Designing a nanobody against a carrot S-protein homolog

The starting design is a 113-residue nanobody that lies across the strands of an S-protein homolog from carrot (Daucus carota subsp. sativus), using all three of its binding loops (CDRs) and part of its framework. All structures and binding effects here come from computed models of the complex, not from measurements.

Target sequence: MASFINHCLPTFLIFFIMFPSSFHSYPILINLTNDTKENLRFSCKSSTHKDLAAQTLLPDDFITWNGDINVPGENEIWLCLLNTTPGNLKGLFALFDAKRDQPRCGPNECFWSARHDGIYLYLKQGMTLQFRWQNWQN

Starting nanobody: DVQLQASGGGSVQAGGSLRLSCVASQNILIFGPMGWYRQVPGSQRERVALIGYSYTRYAGSVEGRFTISRDNAKNSIYLQMNNLKPEDSAVYYCRAALGQSYWGQGTQVTVSS

The two are predicted to dock like this:
């Protein structure tokens, strides 16, 4: 990347080269961290026909995968089915929605924390509750 | 396939310092968050520290004493451990989890009174 700018290129030529291609390369990383104190089983599917096969996160475990913000004409969404053992908290949550999350996640990553009372996302103001467990009972 | 290699363990007196290193066989920038864990025989592993691009998190028992960091040019993460206590004695492991879990081999830390 740096060697392309040969010190001799005019500024607007650099501007033209950078605009058409370089802004679209990197995915956003999606992280799910298990902060529930229980085992957290999850599986995910994307609107772009990608899958994360069912896996179990032990307490304190995390997993990371890619979200794509640059699919022409598409808004990538990852829907994840989560449940805890033995507490049996569960829900189906959009842990990625490119239009929703691109403007609010930190640079390069959406960091989710599954907790006893719900699913949190790390935002500018800190960890913020986004979803309640769908079978939460009083 | 990703391989992780942890090093830097050893024996120190209480109050001492150690720095653990974990070198990845591939660019760790693309794997997102990475972590350090520790385990005492007969116990489950516990997460000691977690590092992403803009987010770090520590176990309460080590906060203020341990610092996780990353150096993307060297494909490495580190754990600086200051003011070590006997209860920090454990085998330490590094971890990455892109799509699936990757663990380094452990490095022993022993802190004597």
């Amino acid at each position: 990347m740096a060697s392309f700018i040969n010190h001799c290129l005019p500024t607007f030529l650099i501007f033209f080269i950078m605009f058409p291609s370089s802004f679209h390369s990197y995915p956003i990383l999606i992280n799910l961290t298990n902060d529930t104190k229980e085992n957290l089983r999850f599986s995910c599917k994307s609107s772009t026909h990608k899958d994360l096969a069912a896996q179990t996160l032990l307490p304190d475990d995390f997993i990371t995968w890619n979200g794509d913000i640059n699919v022409p004409g598409e808004n990538e969404i990852w829907l994840c089915l989560l449940n805890t053992t033995p507490g049996n908290l569960k829900g189906l949550f959009a842990l990625f929605d490119a239009k929703r999350d691109q403007p609010r996640c930190g640079p390069n990553e959406c960091f989710w924390s599954a907790r006893h009372d719900g699913i949190y996302l790390y935002l500018k103001q800190g960890m913020t509750l986004q979803f309640r467990w769908q079978n939460w009972q009083n | 396939d990703v391989q992780l290699q942890a090093s830097g363990g050893g024996s120190v007196q209480a109050g001492g310092s150690l720095r653990l290193s974990c070198v990845a066989s591939q660019n760790i920038l693309i794997f997102g968050p990475m972590g350090w864990y520790r385990q005492v025989p007969g116990s489950q592993r516990e997460r000691v520290a977690l590092i992403g691009y803009s987010y770090t998190r520590y176990a309460g028992s080590v906060e203020g004493r341990f610092t996780i960091s990353r150096d993307n040019a060297k494909n490495s993460i580190y754990l600086q451990m200051n003011n070590l206590k006997p209860e920090d004695s454990a085998v330490y492991y590094c971890r990455a989890a892109l799509g699936q879990s990757y663990w380094g081999q452990g490095t022993q830390v022993t802190v004597s009174s």

Numbering runs sequentially along each chain and follows no antibody scheme. In CDR3, the binder's Ala97 and Gly99 pair their backbones with the target's Thr64. The binder's Tyr37, Leu50 and Ala97 gather around the target's Phe62, while its Arg47 and Arg57 form salt bridges with the target's Asp35. CDR2 covers the target's Glu109, Phe111 and Tyr122. Each trial makes one or more swaps in the running best, initially this design.

What happens with asparagine in place of both Ser54, whose backbone hydrogen-bonds to the target's Glu109, and Tyr55, which rests on the target's Phe111, Tyr122 and Met127? The pair is predicted to be very harmful. No reliable binding arrangement emerges, so there are no contacts to interpret, though a polar amide at 55 may suit that hydrophobic patch poorly.

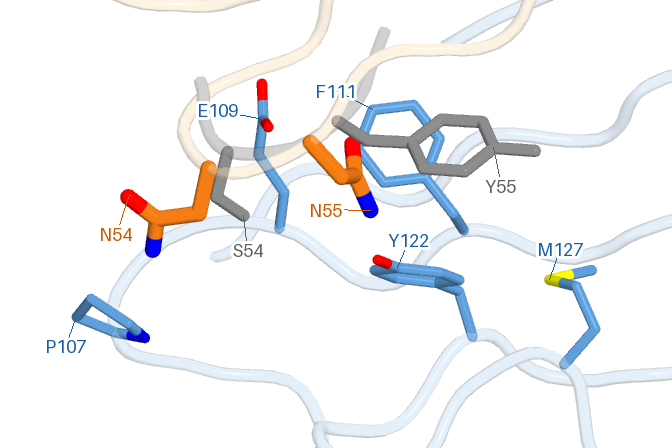
Asparagines in place of Ser54 and Tyr55, with old side chains gray, new ones orange, and target residues including Glu109, Phe111 and Tyr122 blue. Throughout, dashed lines are the polar contacts of just the one model drawn; only those that persist from model to model count as bonds in the text.

What about tyrosine in place of Gly52, which grazes the target's Glu109, with glycine in place of Ser54, which bonds to that same residue? This is predicted to destabilize the complex greatly. Tyr52 reaches the target's Glu109 backbone, Phe111 and Tyr122, but the binder shifts, and its Tyr37 and Leu50 leave the target's Phe62. The new contacts probably fail to repay that loss.

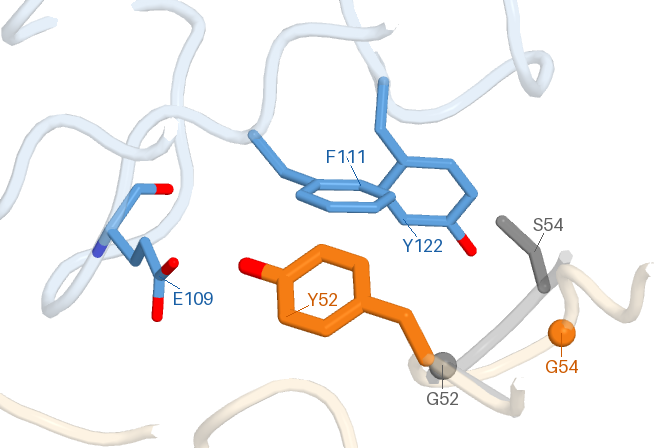
Tyrosine in place of Gly52 and glycine in place of Ser54 near the target's Glu109, Phe111 and Tyr122, with the old binder overlaid on the new pose.

How does the design fare with tryptophan in place of Phe31 and aspartate in place of Gly35, which lightly touch the target's Thr64 and Phe62, respectively? The swaps are predicted to be very harmful, and the binder's placement becomes uncertain. Extra bulk at 31 or a charge beside the target's aromatic ring could be responsible.

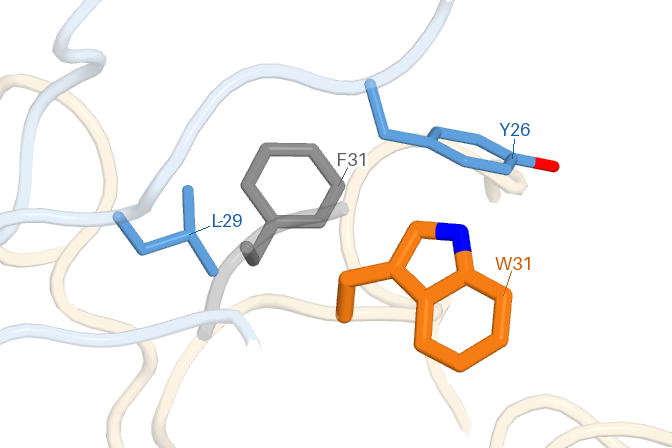
Tryptophan in place of Phe31, overlaid on the earlier pose near the target's Tyr26 and Leu29.

What follows from leucine in place of Phe31, at the edge of the target's Thr64, and alanine in place of Tyr55, against the target's Phe111, Tyr122 and Met127? The pair is predicted to be harmless but brings no gain, so it is not kept. Leu31 stays peripheral, and Ala55 still meets the target's Phe111 and Tyr122, suggesting that a small nonpolar group suffices there.

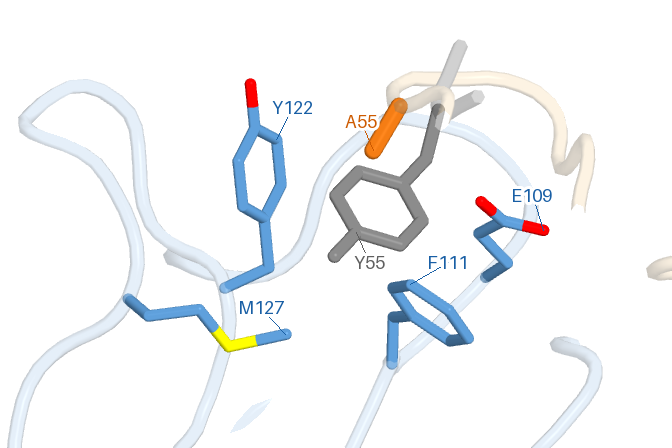
Alanine in place of Tyr55 beside the target's Phe111, Tyr122 and Met127.

What about leucine in place of Ser54, the partner of the target's Glu109, and serine in place of Ala97, which contacts the target's Phe62 and Thr64? Predicted stability hardly changes, and the starting design stays. Leu54 trades the hydrogen bond for contact with the target's Pro107. Ser97 lies against the target's Phe62 and Ile63 and bonds to its Thr64 backbone, while the binder's Pro33 leaves that threonine. Gains and losses may cancel.

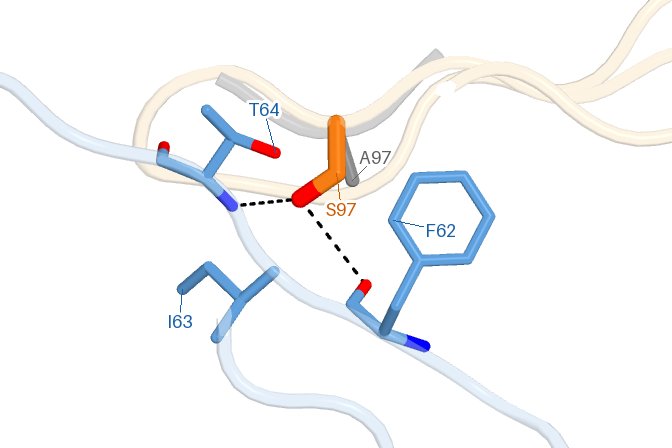
Serine in place of Ala97 beside the target's Phe62, Ile63 and Thr64.

What is the effect of leucine in place of Gly35, just touching the target's Phe62, with tyrosine in place of Arg57, which pairs with the target's Asp35 but sits near its like-charged Arg115? The combination is predicted to destabilize the complex severely, leaving no dependable model of the interface. Crowding at 35 and loss of the salt bridge are both plausible causes.

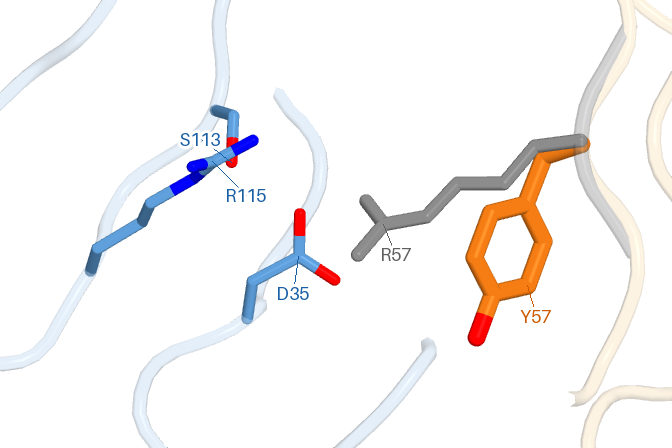
Tyrosine in place of Arg57, overlaid on the earlier pose near the target's Asp35, Ser113 and Arg115.

How does CDR3 take leucine in place of Ala97, against the target's Phe62 and Thr64, and isoleucine in place of Leu98, against the target's Thr64 and Trp65? Together they are predicted to be very harmful. The binder finds no convincing position, perhaps because a larger residue at 97 hinders the close approach that backbone pairing requires.

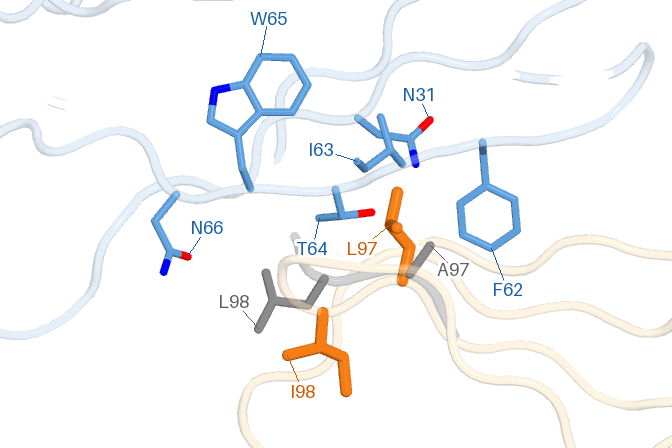
Leucine in place of Ala97 and isoleucine in place of Leu98, overlaid on the earlier pose along the target's Phe62 to Asn66.

What about serine in place of both Ala97, beside the target's Phe62 and Thr64, and Gly99, whose backbone bonds to the target's Gln55 and Thr64? These swaps are predicted to be harmless, and the running best is unchanged. Both serines bond to the target's Thr64, although the link to its Gln55 disappears. Small side chains seem to fit along this strand.

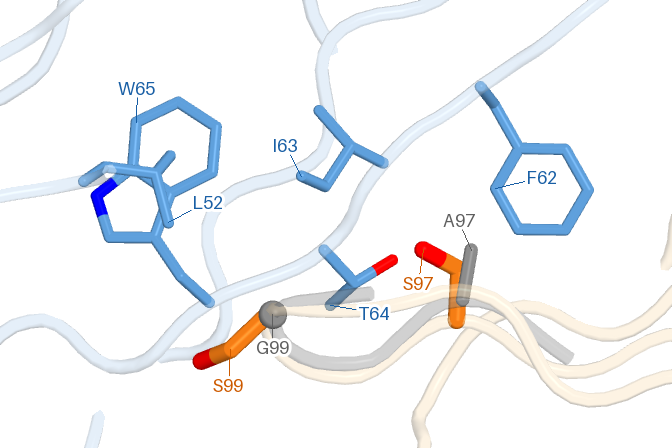
Serines in place of Ala97 and Gly99 near the target's Phe62, Ile63, Thr64 and Trp65.

What does glutamate do in place of Ser54, whose backbone bonds to the target's Glu109? It is predicted to be helpful, and this variant becomes the running best. Glu54 rests on the target's Pro107 and makes a backbone hydrogen bond to the target's Tyr122, while the binder's Gly99 loses its bond to the target's Gln55. A long side chain with a polar tip may offer contact while keeping its end in water.

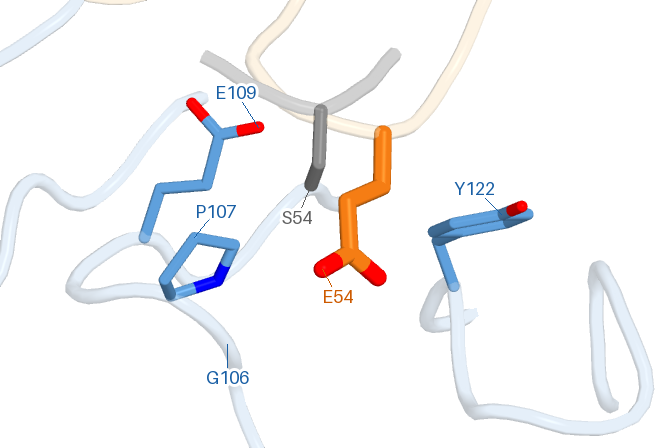
Glutamate in place of Ser54 near the target's Pro107, Glu109 and Tyr122.

What happens with tryptophan in place of Leu50, which now touches the target's Phe62 and Phe111? The swap is predicted to be harmful. Trp50 meets both rings, but the binder's Pro33 loses the target's Asn31 and Phe111, and the binder's Tyr37 loses its bond to the target's Asp60. Although CDR3 gains hydrogen bonds, the large indole appears to displace its neighbors.

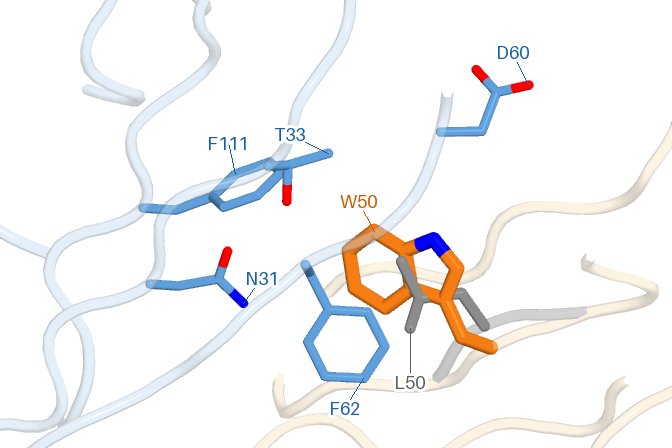
Tryptophan in place of Leu50 near the target's Phe62 and Phe111, with the old binder overlaid on the new pose.

What comes of alanine in place of Pro33, which contacts the target's Asn31, Thr64 and Phe111, with arginine in place of Gln100, which has no lasting contact? The pair is predicted to stabilize the complex, and both swaps are carried forward. Ala33 keeps only the target's Phe111, and Arg100 brushes the target's Gln55 and Ile63. The backbones of the binder's Tyr55 and Gly99 gain bonds to the target's Glu109 and Gln55, respectively. The loops may settle better, but neither swap can be credited alone.

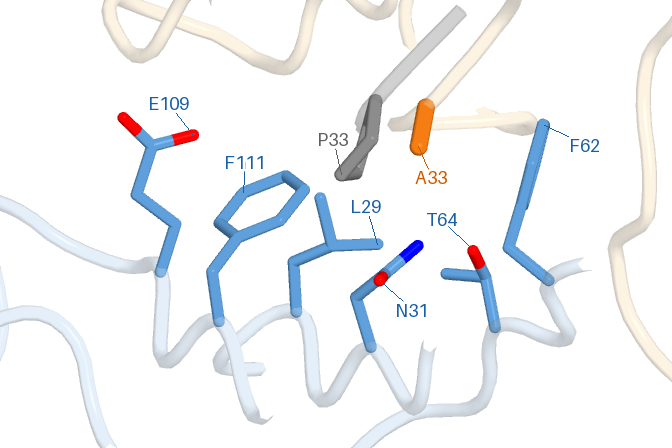
Alanine in place of Pro33 near the target's Asn31, Thr64 and Phe111.

How does aspartate fare in place of Tyr53, which lies against the target's Leu29, Asn108 and Glu109? It is predicted to be very harmful. Asp53 hydrogen-bonds to the target's Asn108 and Glu109, but contact with the target's Leu29 is lost, and the binder's Leu50 parts from the target's Phe111. Removing a broad ring and putting a negative charge beside a glutamate probably both cost stability.

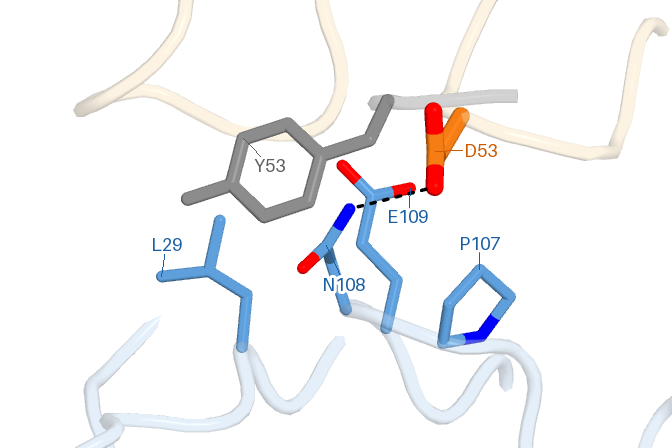
Aspartate in place of Tyr53 beside the target's Leu29, Asn108 and Glu109.

What about glutamine in place of Glu54, now contacting the target's Pro107 and Glu109, and arginine in place of Leu98, on the target's Thr64? The pair is predicted to be harmless and is not adopted. Gln54 keeps the backbone bond to the target's Glu109, Arg98 only skims the surface, and the binder's Arg95 gains a salt bridge with the target's Asp61. Neither the charge at 54 nor the leucine at 98 seems essential.

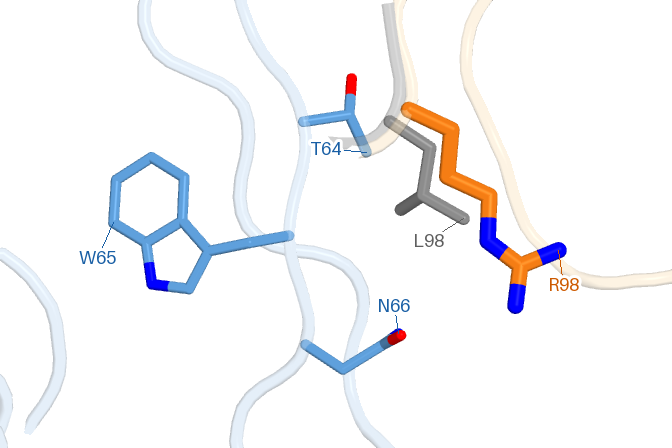
Arginine in place of Leu98 near the target's Thr64, Trp65 and Asn66.

What does aspartate do on its own in place of Gly35, which grazes the target's Phe62? It is predicted to destabilize the complex greatly. Asp35 presses on that ring, and the binder's Tyr37 loses its hold on the target's Asp60 and Phe62, despite gains elsewhere. Glycine likely leaves room for the ring, which would also fit the earlier trials with aspartate or leucine here.

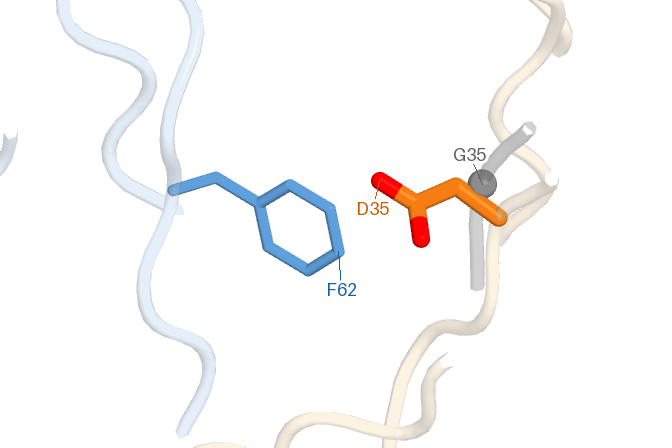
Aspartate in place of Gly35 beside the target's Phe62.

What follows from glycine in place of Met34, in slight contact with the target's Phe62, and serine in place of Ala97, along the target's Phe62, Ile63 and Thr64? The swaps are predicted to be helpful, and both join the running best. Ser97 bonds to the target's Thr64 backbone, while Gly34 remains marginal. The binder's Phe31 gains the target's Tyr26 and Asn66, and the binder's Arg95 forms a salt bridge with the target's Asp61. Ser97 brought no gain in earlier pairings, so the benefit may depend on glycine letting CDR1 rearrange, or on the swaps adopted since.

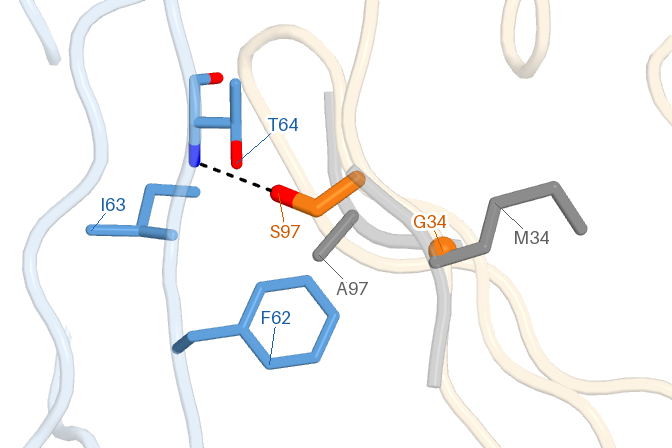
Glycine in place of Met34 and serine in place of Ala97 near the target's Phe62, Ile63 and Thr64.

What is the effect of phenylalanine in place of Tyr55, which rests on the target's Phe111 and Tyr122 and bonds through its backbone to the target's Glu109? It is predicted to be harmless, and tyrosine stays. Phe55 keeps all those contacts, suggesting that the hydroxyl adds little.

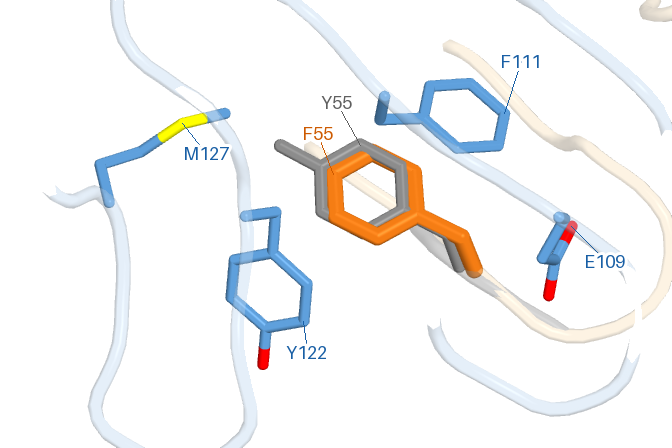
Phenylalanine in place of Tyr55 beside the target's Glu109, Phe111 and Tyr122.

What happens with leucine in place of Phe31, now contacting the target's Tyr26, Pro27 and Asn66, and tyrosine in place of Ser97, along the target's Phe62 to Thr64? The pair is predicted to be harmful. Both new residues still lie against the target but lose their hydrogen bonds, and the binder's Gly99 no longer bonds to the target's Gln55 or Thr64. Since Leu31 was tolerated in an earlier pairing, bulk at 97 is the likelier cause.

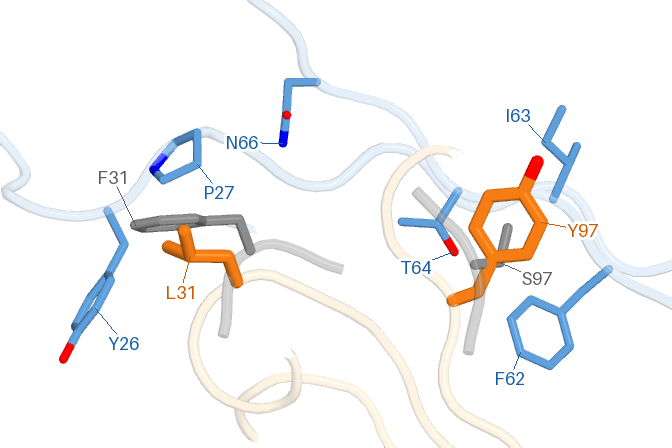
Leucine in place of Phe31 and tyrosine in place of Ser97 near the target's Tyr26, Pro27, Phe62 and Thr64.

The best design overall carries Ala33, Gly34, Glu54, Ser97 and Arg100. Its interface is modelled with confidence, and the swaps together are predicted to stabilize the complex greatly relative to the start.

Final nanobody: DVQLQASGGGSVQAGGSLRLSCVASQNILIFGAGGWYRQVPGSQRERVALIGYEYTRYAGSVEGRFTISRDNAKNSIYLQMNNLKPEDSAVYYCRASLGRSYWGQGTQVTVSS

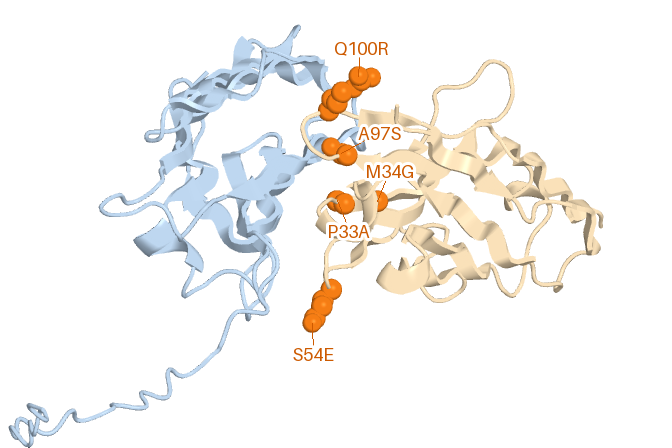
The whole final complex, with the target pale blue, the binder pale orange, and side chains that differ from the start as orange spheres.

The predictions favor a binder that surrounds the target's Phe62 without crowding it, with an aromatic Tyr37, a medium-sized hydrophobic Leu50 and glycine at 35. A small residue at 97, alanine or serine, lets CDR3 hydrogen-bond along the target's Thr64. The binder's Arg47, Arg57 and Arg95 supply positive charge for the target's Asp35 and Asp61, though none was tested alone.

In CDR2, the models favor tyrosine at 53, a long polar residue at 54, and a ring or small nonpolar group at 55. They also favor Ala33 and Gly34 in CDR1, each judged only alongside a partner swap. They weigh most clearly against aspartate at 35 or 53 and tryptophan at 50 and, on the evidence of paired swaps, against bulky residues at 35, 52 and 97.